The target is ATP synthase subunit delta 2 from Brachyspira hyodysenteriae, and the sequence used may represent one domain of the protein. Its site is a largely helical surface on which hydrophobic side chains lie among charged ones.

Target sequence: MDPIAENILSDLKKEVLREVTREKASRFSRIVKNESSAKNYAKAMFDIASDIGKIEVIKSDLNVVYSSLLVDNDIFNFFKSSFIDGHLRMRILKKIYADKILEETFNLIAILVERDMINILFAIIVEYENLCNEYYNIIVVKITTASNMTDTEDMNKLKDHITNMISDKDIHFTFNIDENIIGGVVIEVEDVVYDYSVRRLLTELKSSISENN

Starting minibinder, 66 residues: SRESGRRILKLVMKYDPEFQALLENPEYSLEEQLQILRKYFEGKVPPEEIENMAEVFVEMKEEEEQ

All structures and outcomes here are computed rather than measured, so statements about binding are a model's predictions.

Initially, binder helix 1 lays Ile8, Leu11, Val12 and Tyr15 against target Ile75, Phe78, Phe83, Ile84, Ile92 and Ile96. Binder helix 3 and the following loop contact target Phe83, Ile84, Asp85 and Leu88. Each mutant is made from, and compared with, the best design so far, called the working design.

## Mutant 1: Val12Met and Tyr15Asp

Combining Val12Met and Tyr15Asp in helix 1 is strongly disfavored by the calculation. Beforehand, Val12 contacts target Phe78 and Ile92, and Tyr15 covers target Ile75 and Ile96. The mutant cannot be placed reliably. Aspartate probably suits this nonpolar surface poorly and methionine may crowd it, but their effects cannot be separated.

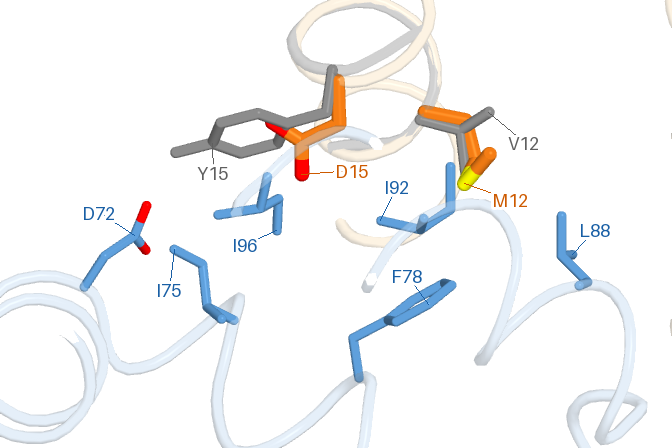
Val12Met and Tyr15Asp overlaid on the earlier pose near target Ile75, Phe78, Ile92 and Ile96, with old side chains gray, new ones orange and target residues blue. Each close-up shows one of several predicted models, with close polar atoms joined by dashes; the discussion ignores those that don't recur across predictions.

## Mutant 2: Ile8His

The calculation strongly disfavors Ile8His. The helix 1 isoleucine rests against target Phe83 and Ile84, whereas histidine leaves the binder without a dependable predicted position. A flat, polar ring is likely a poor substitute for a branched hydrocarbon beside these residues.

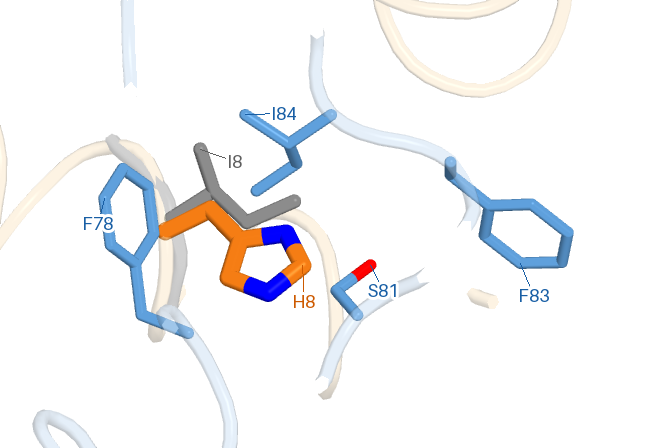
Ile8His beside target Phe78, Phe83 and Ile84.

## Mutant 3: Lys10Arg and Lys44Gln

Lys10Arg with Lys44Gln is favored, and both enter the working design. Neither residue at helix 1 position 10 holds a persistent target contact here. In the loop, Gln44 retains lysine's backbone hydrogen bond to target Asp85 and its packing against Asp85 and Leu88, and adds a hydrogen bond to the Leu88 backbone. The binder shifts, parting Val12 from target Phe78 and Asp16 from target Arg91. The added bond may help, although neither mutation is tested alone.

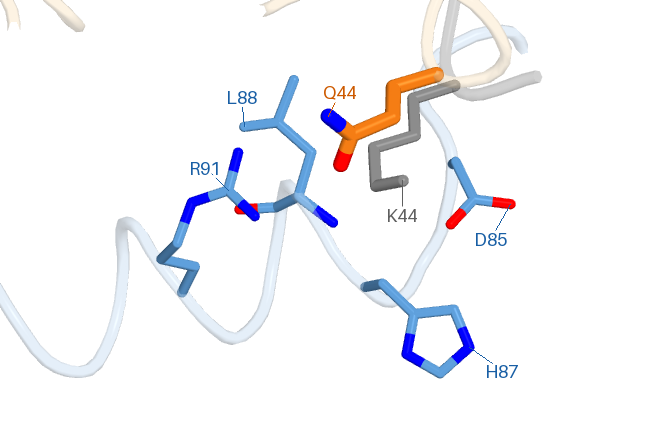
Lys44Gln beside target Asp85, His87, Leu88 and Arg91.

## Mutant 4: Arg7Lys and Ile8Glu

The helix 1 pair Arg7Lys and Ile8Glu is heavily disfavored. In the working design, Arg7 forms a salt bridge with target Asp74 and Ile8 contacts target Phe83 and Ile84; the mutant yields no trustworthy complex. Lysine preserves the positive charge, so a carboxylate facing hydrophobic residues is the likelier, though unproven, cause.

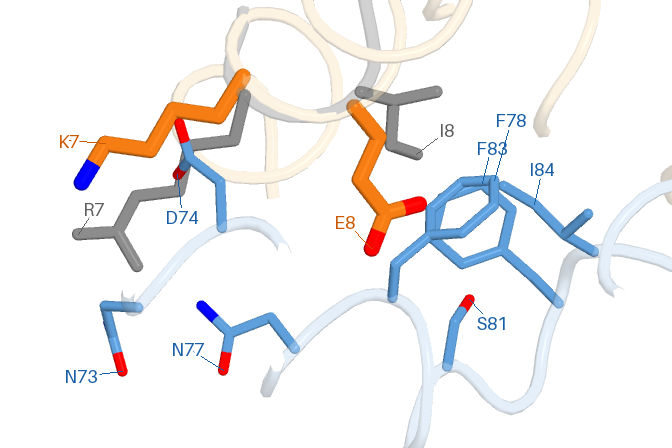
Arg7Lys and Ile8Glu near target Asp74, Phe78, Phe83 and Ile84.

## Mutant 5: Ile8Leu

Ile8Leu is strongly disfavored by the calculation. Leucine still reaches target Ile84 but exchanges Phe83 for Phe78, and binder Arg7 stops packing against target Asp74. Because leucine and isoleucine are isomers, the result suggests that this position depends on side-chain shape as well as hydrophobicity.

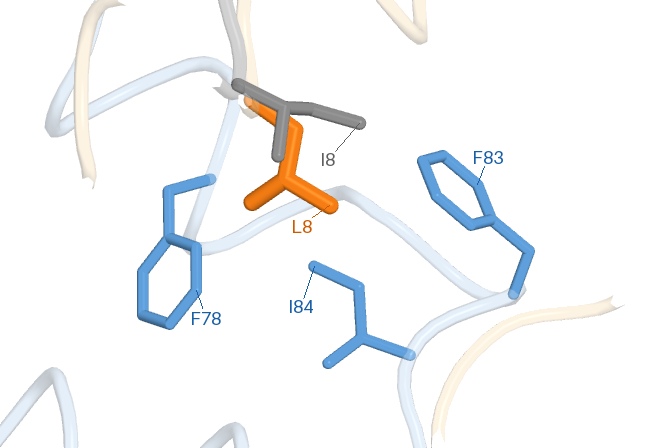
Ile8Leu with target Phe78, Phe83 and Ile84.

## Mutant 6: Arg7Val

Arg7Val is roughly neutral and is not kept. Valine gives up the salt bridge to target Asp74 but packs against Asp74 and Phe78. Binder Arg6 now pairs with that aspartate, which may compensate. Meanwhile, binder Glu3 brings a like charge near it, and Gln44 loses its hydrogen bond to target Leu88.

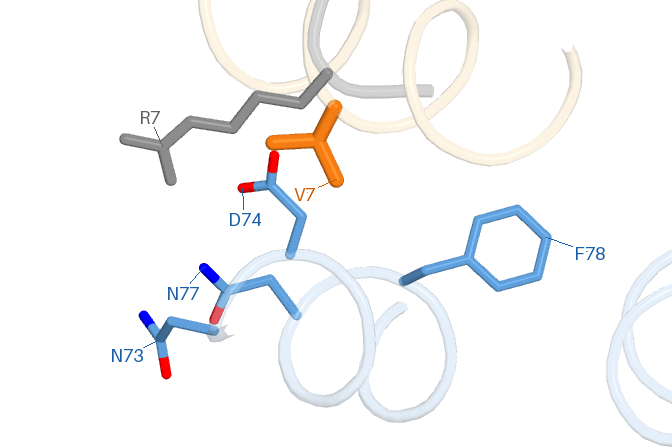
Arg7Val near target Asp74, Asn77 and Phe78.

## Mutant 7: Arg7Lys and Tyr15Arg

Together, Arg7Lys and Tyr15Arg are disfavored by a wide margin. Lys7 only grazes target Asp74. Arg15 keeps tyrosine's contact with target Ile96 and forms a salt bridge with Asp72, but leaves Ile75. Binder Lys14 loses its own bridge to target Asp72 and Leu11 leaves target Asp74, although Val12 regains target Phe78. The new ion pair thus appears merely to replace an old one, at a cost in packing.

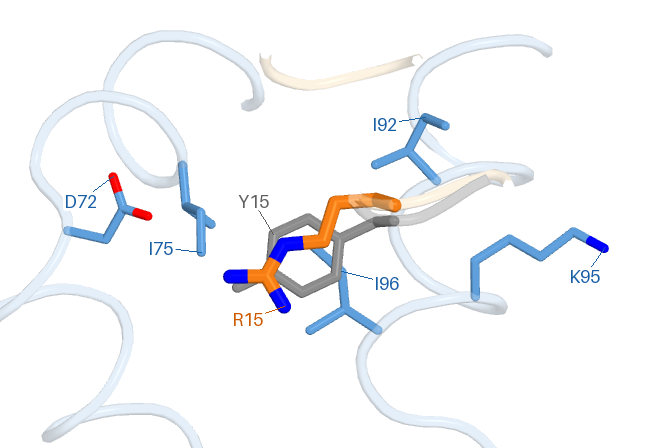
Tyr15Arg near target Asp72, Ile75 and Ile96.

## Mutant 8: Tyr15Arg

On its own, Tyr15Arg is also strongly disfavored. With the tyrosine gone from target Ile75 and Ile96, no reliable arrangement emerges. This mutation could therefore account for the previous result, and it suggests that these isoleucines suit an aromatic ring better than a charged group.

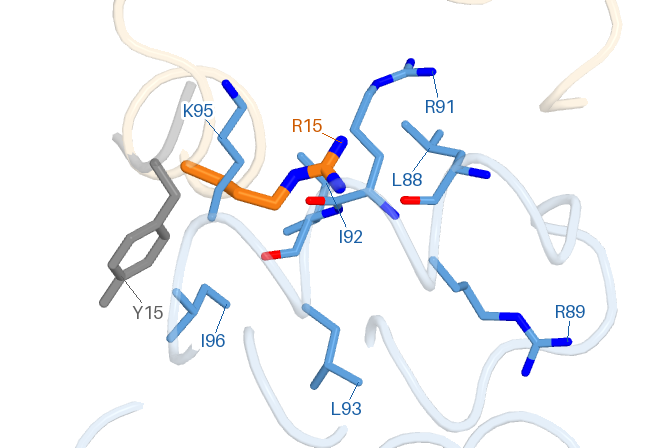
Tyr15Arg overlaid on the earlier pose, with target Ile92, Lys95 and Ile96.

## Mutant 9: Val12Glu

The calculation heavily disfavors Val12Glu. Valine contacts target Ile92, whereas glutamate forms a salt bridge with target Lys95 in a shifted pose. Binder Arg7 and Ile8 gain other contacts, but Ile8 leaves target Phe83, Phe41 leaves target Leu88, and Gln44 loses its backbone bond to target Asp85. Accommodating the charge seems to pull the interface out of register.

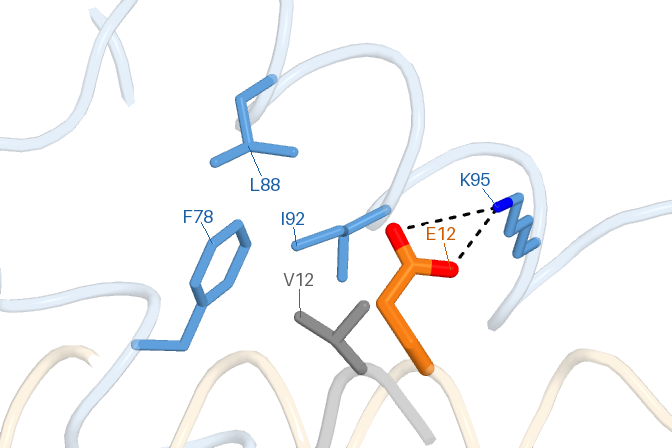
Val12Glu among target Phe78, Leu88, Ile92 and Lys95.

## Mutant 10: Leu11Ile

Leu11Ile, in helix 1, is favored by the calculation and joins the working design. Both isomers contact target Asp74, Ile75 and Phe78. Nearby, Arg7 gains target Asn77 and Val12 recovers target Phe78, while Gln44 loses its hydrogen bond to target Leu88. Branching closer to the backbone may let the helix sit more snugly.

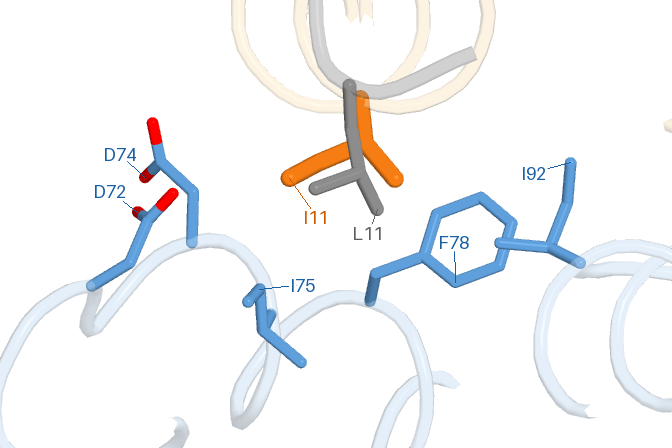
Leu11Ile facing target Asp74, Ile75 and Phe78.

## Mutant 11: Ile11Arg

Ile11Arg is strongly disfavored. Isoleucine's packing against target Asp74, Ile75 and Phe78 gives way to an uncertain placement of the whole binder. Despite the nearby target aspartates, a long, charged side chain probably fits poorly in this partly hydrophobic space.

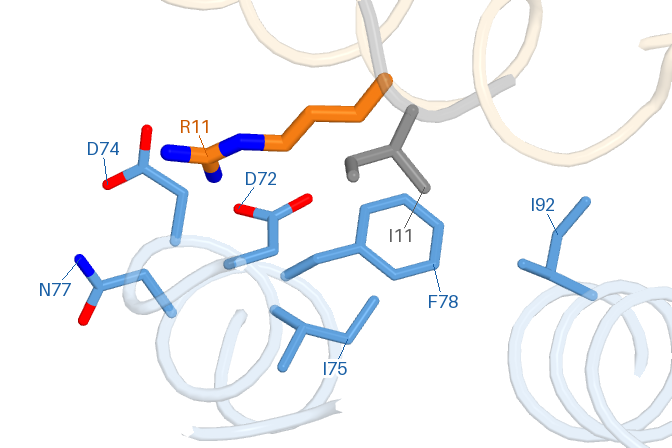
Ile11Arg near target Asp72, Asp74, Ile75 and Phe78.

## Mutant 12: Glu27Ser

The calculation is essentially indifferent to Glu27Ser, and glutamate stays. This loop position makes no lasting target contact with either side chain, which fits the outcome. Binder Asp16 regains its salt bridge to target Arg91 without evident benefit.

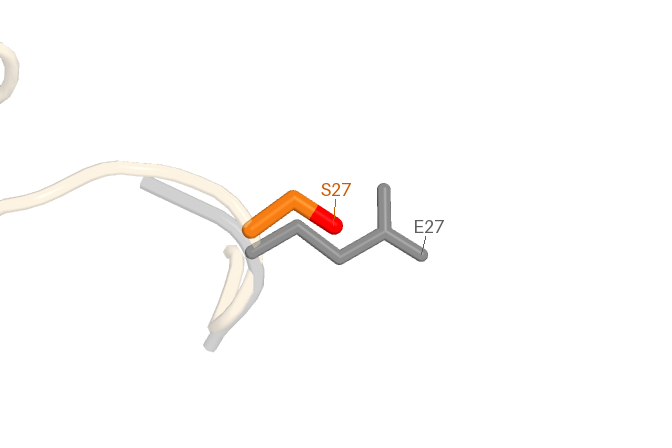
Glu27Ser, with no target residue close enough to be drawn.

## Mutant 13: Ile8Met and Phe41Leu

Ile8Met combined with Phe41Leu is sharply disfavored. Methionine touches the same target residues as isoleucine now does, Phe78, Phe83 and Ile84, while the smaller Leu41 in helix 3 loses target Leu88. The salt bridges from Arg7 to target Asp74 and Lys14 to target Asp72 disappear, as does Val12 packing against target Phe78. New contacts from binder residues 15 to 17 do not compensate. Either mutation, or both, could be responsible.

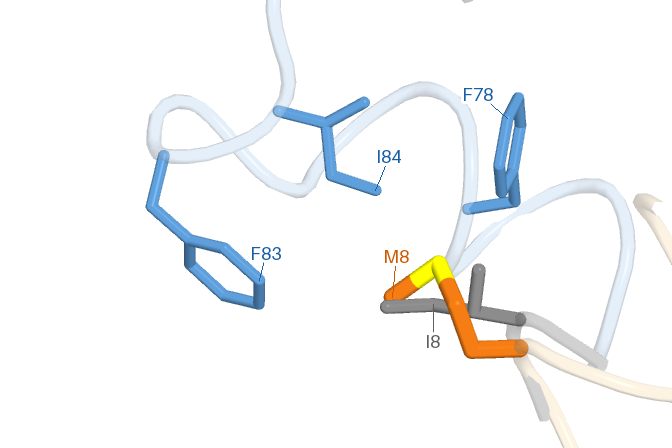
Ile8Met against target Phe78, Phe83 and Ile84.

## Mutant 14: Ile11Val and Tyr15Leu

The calculation disfavors Ile11Val with Tyr15Leu. Val11 keeps isoleucine's partners, and Leu15 adds target Ile92 to Ile75 and Ile96, while Val12 loses target Ile92. Binder Asp16 pairs with target Lys95, and Gln44 again bonds to target Leu88. Both replacements are smaller and may fill the interface less completely, though the contacts alone do not explain the decline.

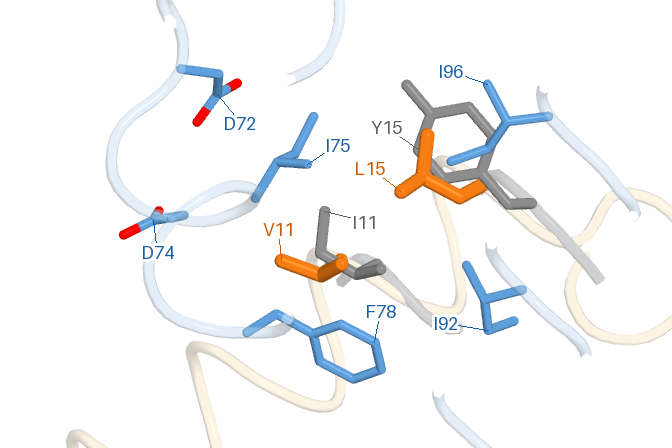
Ile11Val and Tyr15Leu near target Ile75, Phe78, Ile92 and Ile96.

## Mutant 15: Ile11Thr

Ile11Thr is disfavored. Threonine retains target Phe78 but loses Asp74 and Ile75. Binder Arg7 loses its salt bridge to target Asp74, and Arg10, which by now contacts target Asp72 and Asp74, loses its bridge to the former and packing against the latter. Tyr15 gains a hydrogen bond to target Asp72. Threonine branches like isoleucine but is presumably too small or polar here.

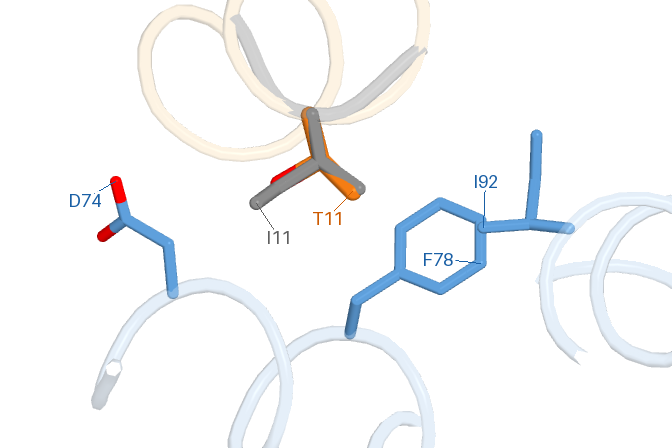
Ile11Thr, with the old binder overlaid on the new pose, near target Asp74, Phe78 and Ile92.

## Mutant 16: Ile11Gly

Ile11Gly is heavily disfavored by the calculation. Glycine removes the side chain that meets target Asp74, Ile75 and Phe78, and the model finds no convincing placement. Lost packing and a more flexible helix 1 are both plausible causes.

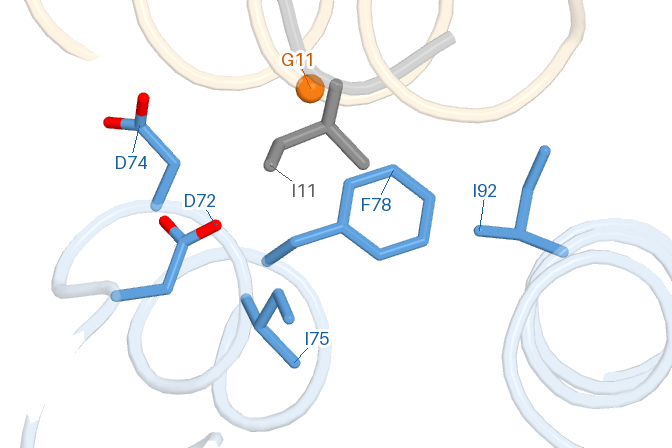
Ile11Gly opposite target Asp74, Ile75 and Phe78.

## Mutant 17: Gln44Leu

The calculation favors Gln44Leu, which is carried forward. Leucine preserves the loop's packing against target Asp85 and Leu88, along with the backbone hydrogen bond to Asp85, which needs no polar side chain. Binder Asp16 regains target Arg91 as Tyr40 loses its hydrogen bond there, and Glu18 contacts target Leu12 while approaching the like-charged target Glu15. A nonpolar side chain may simply be a better neighbor for target Leu88.

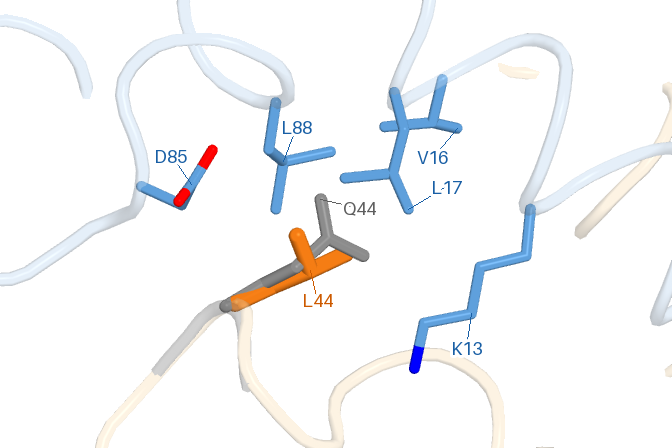
Gln44Leu, with the old binder overlaid on the new pose, near target Val16, Leu17, Asp85 and Leu88.

## Mutant 18: Arg7Lys and Glu42Lys

Arg7Lys with Glu42Lys makes little difference, and neither is adopted. Lys7 keeps the salt bridge to target Asp74 but loses Asn77, and binder Ile8 loses target Phe78. Loop residue 42 keeps its backbone hydrogen bond to target Lys13, which may explain why the charge reversal is tolerated.

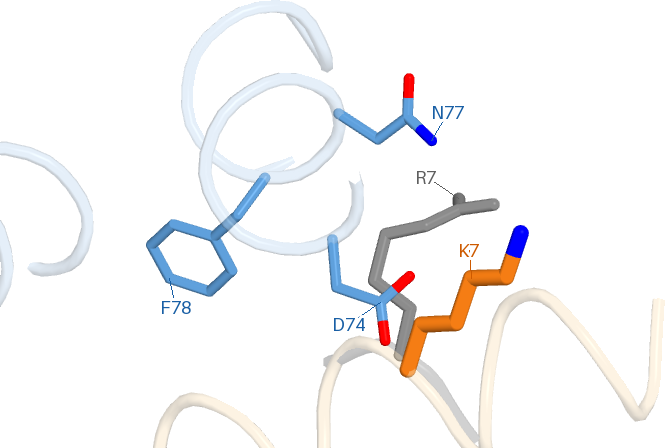
Arg7Lys beside target Asp74, Asn77 and Phe78.

## The final design

The best design is mutant 17, carrying Lys10Arg, Leu11Ile and, by way of glutamine, Lys44Leu. It is strongly favored over the start, and its interface is predicted with confidence.

Final sequence: SRESGRRILRIVMKYDPEFQALLENPEYSLEEQLQILRKYFEGLVPPEEIENMAEVFVEMKEEEEQ

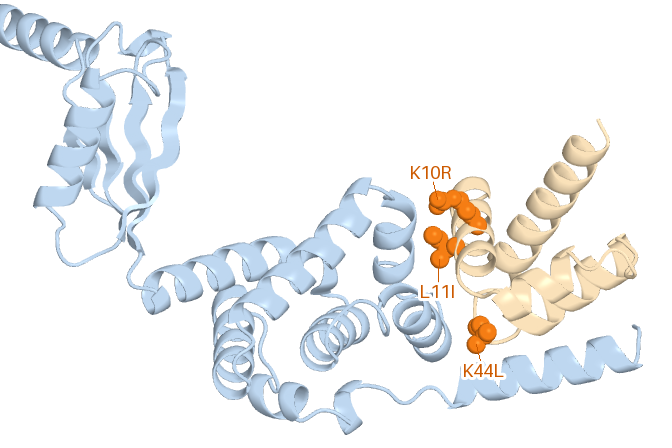
The whole final complex, with the target pale blue, the binder pale orange and side chains that differ from the start as orange spheres.

The predictions favor a closely fitted hydrophobic face on binder helix 1. This means Ile8 against target Phe78, Phe83 and Ile84, Ile11 against target Asp74, Ile75 and Phe78, a compact Val12 against target Phe78, and an aromatic Tyr15 over target Ile75 and Ile96. Alongside, binder Arg7 and Arg10 pair with target aspartates, although position 7 also tolerates valine or lysine.

At binder position 44, the predictions favor leucine beside target Leu88, with the backbone bond to target Asp85 intact. Binder Tyr40 and Phe41 also meet that target leucine, while binder Leu22, Tyr28, Ile36, Lys39 and Tyr40 cover the target's N-terminal segment, contacts that no mutant tests in isolation.

The changes to avoid, according to the predictions, are charged or polar replacements at binder positions 8, 11, 12 and 15, even when they offer a new salt bridge, and loss of bulk at position 11. Hydrophobic substitutions also need care, since isoleucine is favored over leucine at both positions 8 and 11.